User: How does this antibody Fv sit on its target, a DUF4178 domain-containing protein from Alteromonadales?

Target: MISENFSWTGSIHLKHDSTVYDLHNDYDFIKFSYDVEKSLIVLEWRKGKYDWVKSELPKTLLLSLFNLEHFGFQPRSSERSFNEDDCLSSFGYLSDDEWCEGQFWVDGDPDDSWHWSLEFESGAELIVSAESAFVKVEP

Starting design: VH: QITLKESGPTLVKPTQTLTLTCTVSGFSLTGYDVNWIRQPPGKALEWLGVIRLSGRKYYNAAFMSRLTITKDNSKNQVVLTMNNMDPVDTATYYCARASFGERGSYTEYWGQGTLVTVSS VL: DIQMTQSPSSLSASVGDRVTITCKASQDIYFDLAWYQQKPGKAPKLLIYDASTRATGVPDRFSGSGYGTDFTFTISSLQPEDIATYFCQQYNIYPFTFGQGTKLEIK

Structure prediction before any mutation:
């Protein structure tokens, strides 16, 4: 998967235009939108309203994945609150499409065929692969 | 009462595989993460990995090639398997339950630990 | 990996003294820092999480502060039972990492 204008610089960090965005501490995950006709998924984060969050950070971060090849969603644990669905726990790579037994690999040189895993503190998880991804920040 | 208890062999020969079982009580493995952490005698703690409530596993890269963590939610058991043991792997091994703070998961409840000695 | 560096490595103090231990992270960990007490032959015991929140049942003399990379653990009035090794742990990003520890002794 080609990241056109950003990079994952760790399991919670996304770098775009010299700025590192912390998607765990500074942003809340809001929704994903899947457009079947365009083969497109858009992931949306919004700046959290927490005391530590810097006011100059952009309000919205949109991550668009083009020409979707795989999309899977695992809902949260029934024992966890939906309030934990908005908190990204870890981004990483899965070497296969394995929901339970995959190797999670954040650093290194991932294979282009590997899936992205976005796991939330609640245990909810998005597993996705596409041809390319593009980030847009909005004030 | 939340408890965790490590069980398994206390003496292992070099090259053998270590298998430790963590038996938990007072909480469900479907609601909480369980970490494996070790402490070599007189040295700092080393985080080995975690099995999350979801079943997703994250390993410390230093051990990733020889480490496997699994669980059986219905048996309240988490299992650590470490291949190709070496004398440098001699340590007290702990399993520990995480709790969720404001944004992150901190380790709160520890087992008593089990000393594993690796000697030829 | 995030390195956690504690200062000092060892410390001797008298009963009633104020004791301060610092922990420095090699990168920003926000407030995802815990402090533990470990006595010889025992499992670690959580004292402080989220940099400044006392765990249940922990005496008020134990406190923590800090944000970002620089963190401080304080015992306001040292008691004889506080002889232990104290260490920090970050839980912001995997792998979770521990400080090397501070051995506290009573003079």

Model: None of these binders has been made or tested, so the structures and binding effects are all predictions. Numbering runs sequentially along each chain. Binder residues are marked heavy or light, and the rest are the target's.

Heavy CDR-H2 gathers around target E119, while CDR-H1 hydrogen-bonds to E79. In CDR-H3, heavy R103 forms a salt bridge with D28 and lies against Y50, W52 and C87. Light-chain aromatics also meet W52, and CDR-L3 reaches I12 and N25.

User: What does heavy S54N do? The serine hydrogen-bonds to E119.

Model: Predicted binding is about the same, so the mutation is dropped. Asparagine keeps that bond, touches G123 and bonds to its backbone. Heavy T30 loses its bond to E79, which may offset the gain.

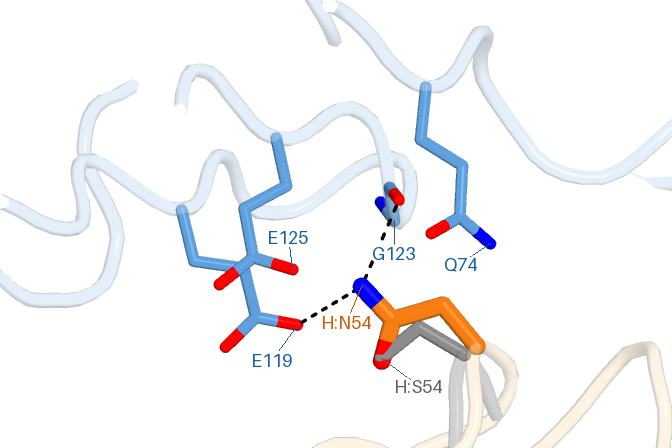
Heavy S54N near Q74, E119, G123 and E125, with the old side chain gray, the new one orange and target residues blue. Throughout, dashed lines are the polar contacts of just the one model drawn; the text follows the consensus of the predictions, so the two can differ.

User: Light F31 rests against W52. What about light F31K?

Model: It ranks level with the start and is not kept. Lysine still meets W52, and heavy R103 gains a bond to the Y27 backbone. Lysine's long hydrocarbon stem probably stands in for the ring.

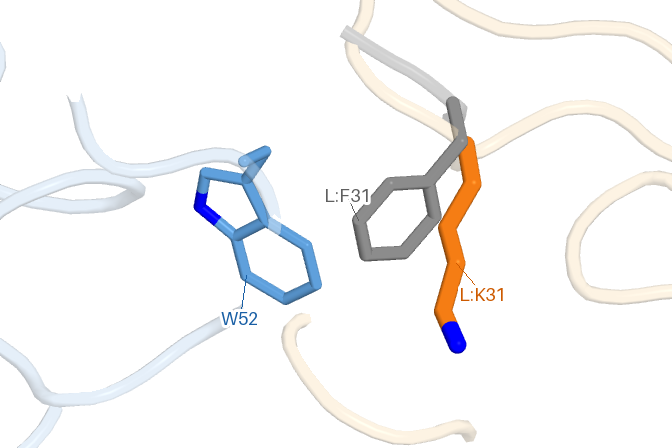
Light F31K beside target W52.

User: And heavy G31A? The glycine backbone hydrogen-bonds to E79 and R80.

Model: The ranking hardly moves, and glycine stays. Alanine leans on E79 in place of those bonds, and heavy S28 loses its bond to E79. The added packing may compensate.

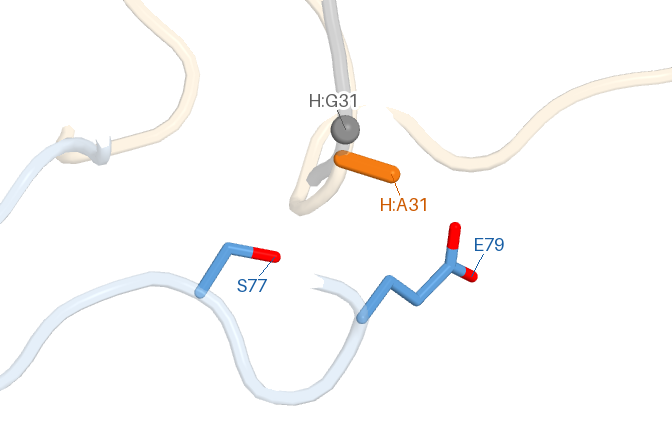
Heavy G31A with target S77 and E79.

User: How does heavy S54A/F100P/R103S fare? The serine bonds to E119, the phenylalanine covers E84 and E121, and the arginine contacts H24, D28, Y50, W52 and C87.

Model: It is predicted to impair binding severely and is discarded. No reliable bound structure emerges, so its contacts are unknown. Losing the arginine's network or constraining the loop with proline could be responsible, but the trial isolates no mutation.

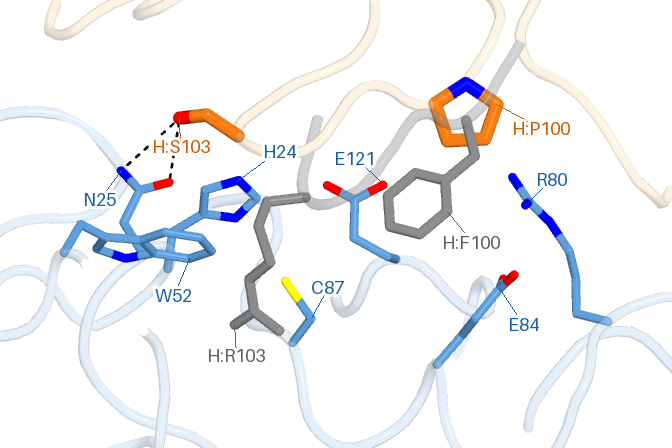
Heavy F100P/R103S among target H24, W52, E84, C87 and E121.

User: What of light Y94F, where the tyrosine grazes S11 and S90?

Model: Predicted binding is essentially unchanged, so the starting design stands. Phenylalanine brushes the same residues, suggesting that the hydroxyl contributes little.

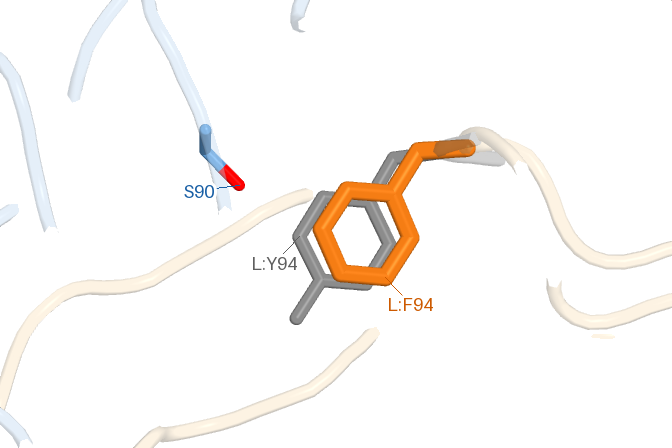
Light Y94F near target S90.

User: Suppose heavy S54N/A98L comes with light F31H. The serine bonds to E119, the alanine has no consistent target contact, and the phenylalanine meets W52.

Model: This is predicted to bind better and becomes the best design so far. Heavy N54 keeps E119 and adds G123, light H31 stays against W52, and heavy L98 has no lasting contact. Heavy R56 gains packing against E125, and heavy R103 gains a Y27 backbone bond and a D86 salt bridge, while heavy K57 loses its bridge to E101. Leucine might support CDR-H3 from within, though no mutation can be credited alone.

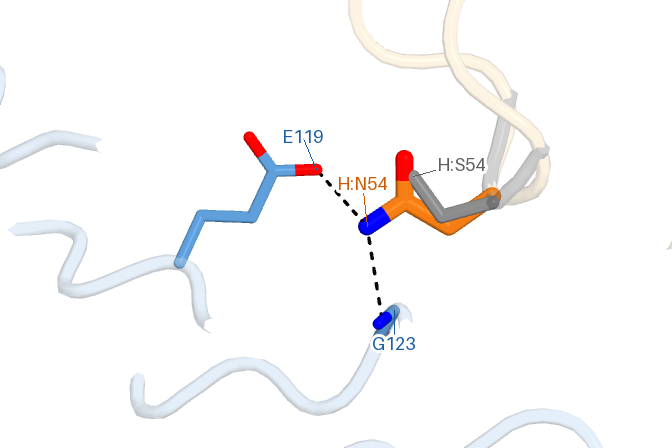
Heavy S54N beside target E119 and G123.

User: Heavy Y58 lies against S90 and F104 and bonds to E119. What does heavy Y58H do?

Model: It ranks alongside the best design so far and is set aside. Histidine gives up S90, heavy R56 loses its E125 packing, and light Y30 loses a bond to D22. The ring retains F104 and E119, which may be enough.

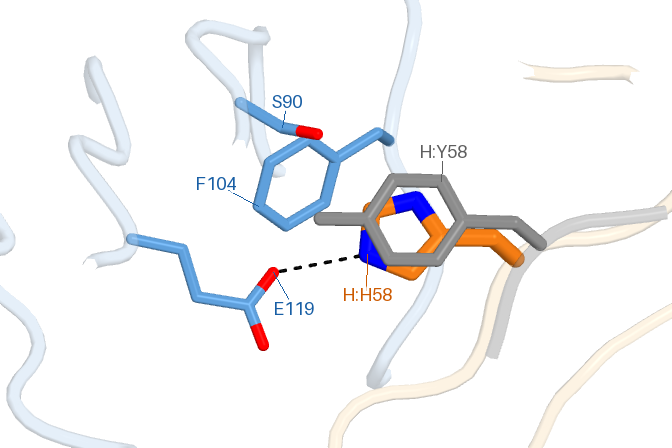
Heavy Y58H with target S90, F104 and E119.

User: And light D32L? The aspartate only skims H24 and N25.

Model: The mutation is predicted to improve binding and is carried forward. Leucine touches those residues just as lightly, but heavy R103 gains packing against H24 and light I93 against I12, while the D86 salt bridge goes. Removing a negative charge near the acidic stretch containing D22, D26 and D28 is a plausible reason.

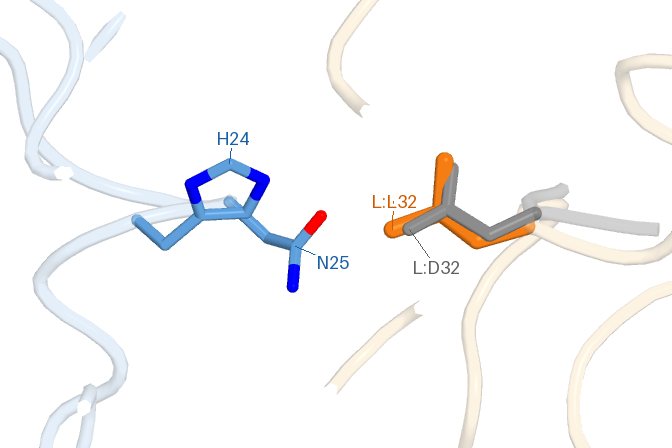
Light D32L beside target H24 and N25.

User: What about heavy Y58H on this background? The tyrosine now contacts S90, F104 and V106 and bonds to E119.

Model: Here it ranks higher and joins the best design so far. Histidine again keeps only F104 and the E119 bond, and heavy N54 loses its own bond to E119. These contacts do not explain the gain, which may depend on light L32 being present.

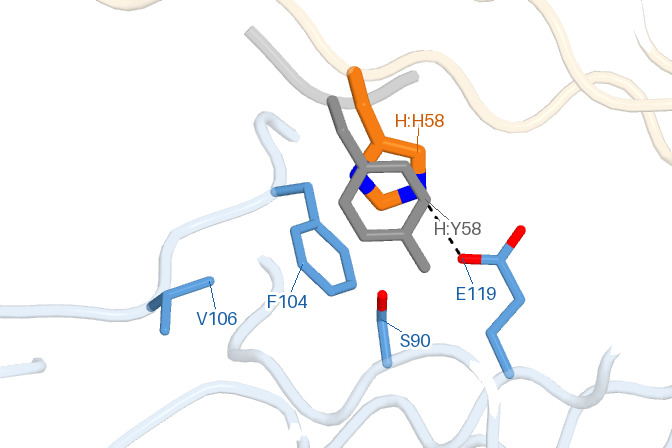
Heavy Y58H among target S90, F104, V106 and E119.

User: Heavy E102 sits against W52. How does heavy E102R compare?

Model: There is little predicted difference, so glutamate remains. Arginine makes only glancing contact with D51 and W52, suggesting that charge matters little here.

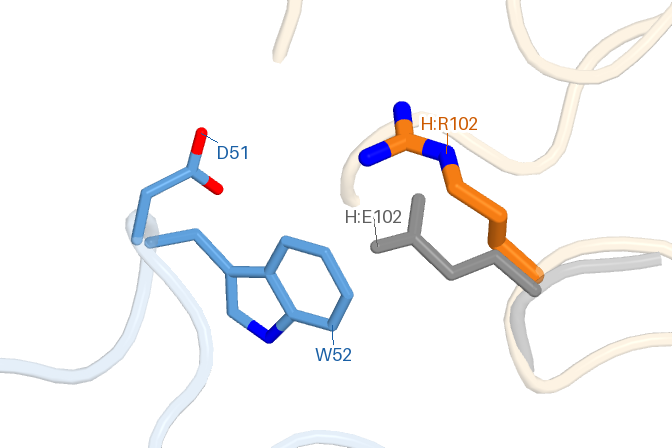
Heavy E102R near target D51 and W52.

User: Light N92 hydrogen-bonds to N25. What happens with light N92W?

Model: The design is predicted to bind far worse and is rejected. Tryptophan trades the N25 bond for packing against I12 and H13. Light I93 loses I12, although heavy R52 gains a salt bridge to E121. The bulky ring probably disrupts a close polar fit.

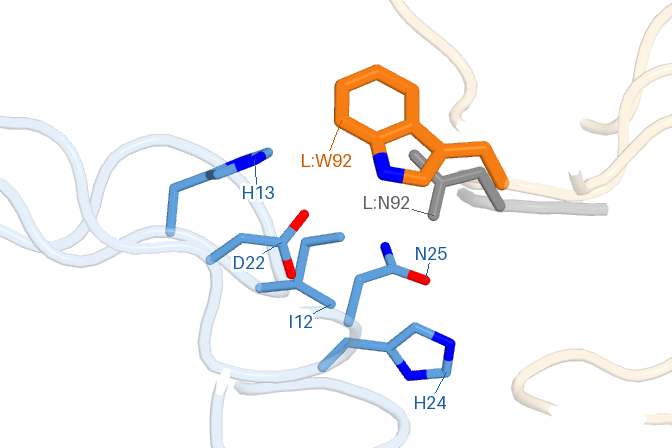
Light N92W among target I12, H13, D22, H24 and N25.

User: How about heavy Y32N with light N92R/Y94F? Heavy Y32 grazes R80, light N92 bonds to N25, and light Y94 brushes S89.

Model: That ranks far lower, and none of it is kept. Light R92 bonds to H13 and pairs with D22 instead of N25, while light Y30 loses its D22 packing. Heavy N32 skims E79 and R80, and light F94 has no stable contact. Heavy R52 gains an E121 bridge and heavy N54 an E119 bond. Both replacements of light N92 lose N25, making that a likely cause, though the other mutations may contribute.

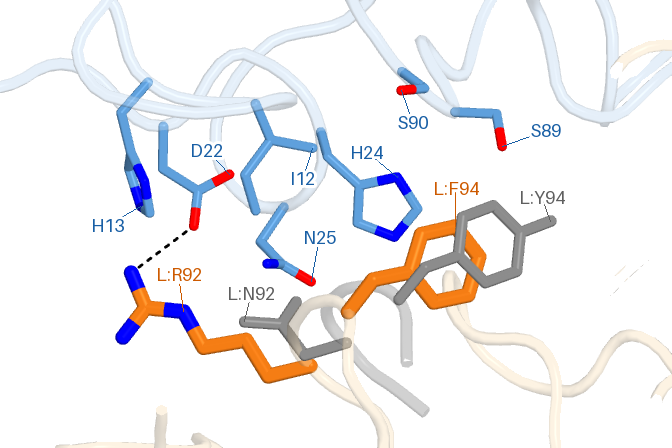
Light N92R/Y94F with target H13, D22, N25, S89 and S90.

User: Light H31 lies against W52. What does reverting it with light H31F do?

Model: The ranking holds steady, and histidine stays. Phenylalanine meets W52 too, so the histidine seems unlikely to explain the gain it arrived with.

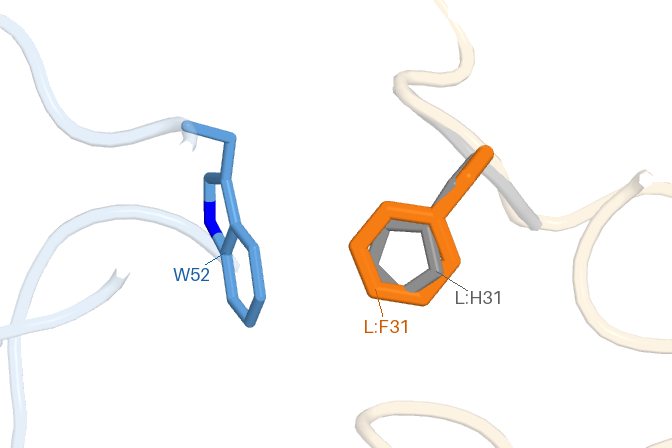
Light H31F beside target W52.

User: And heavy L53N? The leucine nestles against R80, S122 and G123.

Model: It is predicted to bind about equally, so leucine is retained. Asparagine replaces the packing with a hydrogen bond to the S122 backbone, apparently an even trade.

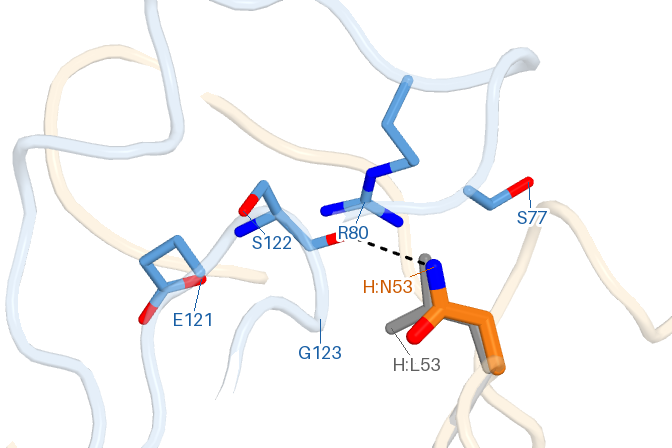
Heavy L53N among target S77, R80, E121, S122 and G123.

User: What about heavy G31A/E102R with light L32K? The glycine backbone bonds to R80, the glutamate meets W52, and the leucine grazes H24 and N25.

Model: The combination ranks about level and is not adopted. Heavy A31 keeps the R80 bond and touches E79. Heavy R102 meets W52 and forms a salt bridge with D51, and light K32 bonds to H24 and N25. The cost of stripping water from these charged groups may cancel their new bonds.

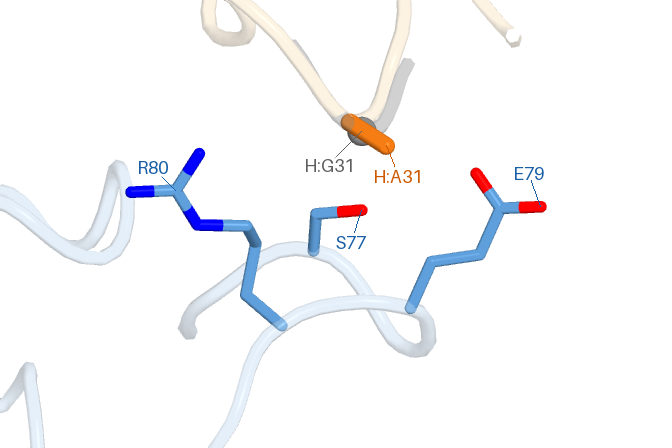
Heavy G31A near target S77, E79 and R80.

User: Which design is best overall?

Model: The one carrying heavy S54N/Y58H/A98L and light F31H/D32L, which is predicted to bind far better than the start.

Its sequence: VH: QITLKESGPTLVKPTQTLTLTCTVSGFSLTGYDVNWIRQPPGKALEWLGVIRLNGRKHYNAAFMSRLTITKDNSKNQVVLTMNNMDPVDTATYYCARLSFGERGSYTEYWGQGTLVTVSS VL: DIQMTQSPSSLSASVGDRVTITCKASQDIYHLLAWYQQKPGKAPKLLIYDASTRATGVPDRFSGSGYGTDFTFTISSLQPEDIATYFCQQYNIYPFTFGQGTKLEIK

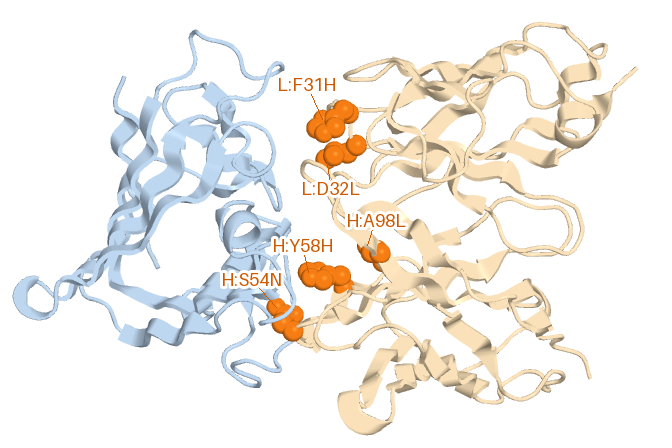
The whole final complex, with the target pale blue, the binder pale orange and side chains that differ from the start as orange spheres.

User: What does this target want from a binder?

Model: The predictions favor arginines and hydrogen-bond donors facing its acidic surface. In the confidently modelled final interface, heavy R52 and heavy H58 engage E119, heavy R56 pairs with E125, and heavy R103 pairs with D28 and D86. Aromatics supply packing, with heavy F100 against E84 and E121, and light Y30 and light Y67 against W52.

They also favor leucine over aspartate at light 32, and histidine at heavy 58 once that leucine is present. Heavy N54 and heavy L98 are supported only as part of a combination. Light 31 and heavy 31, 53 and 102 tolerate the alternatives tried, and extra contacts alone do not ensure better predicted binding.

Most clearly, the predictions favor keeping the compact, polar light N92 bonded to N25, avoiding large side chains there, and not stripping heavy S54, heavy F100 and heavy R103 of their contact-making side chains together.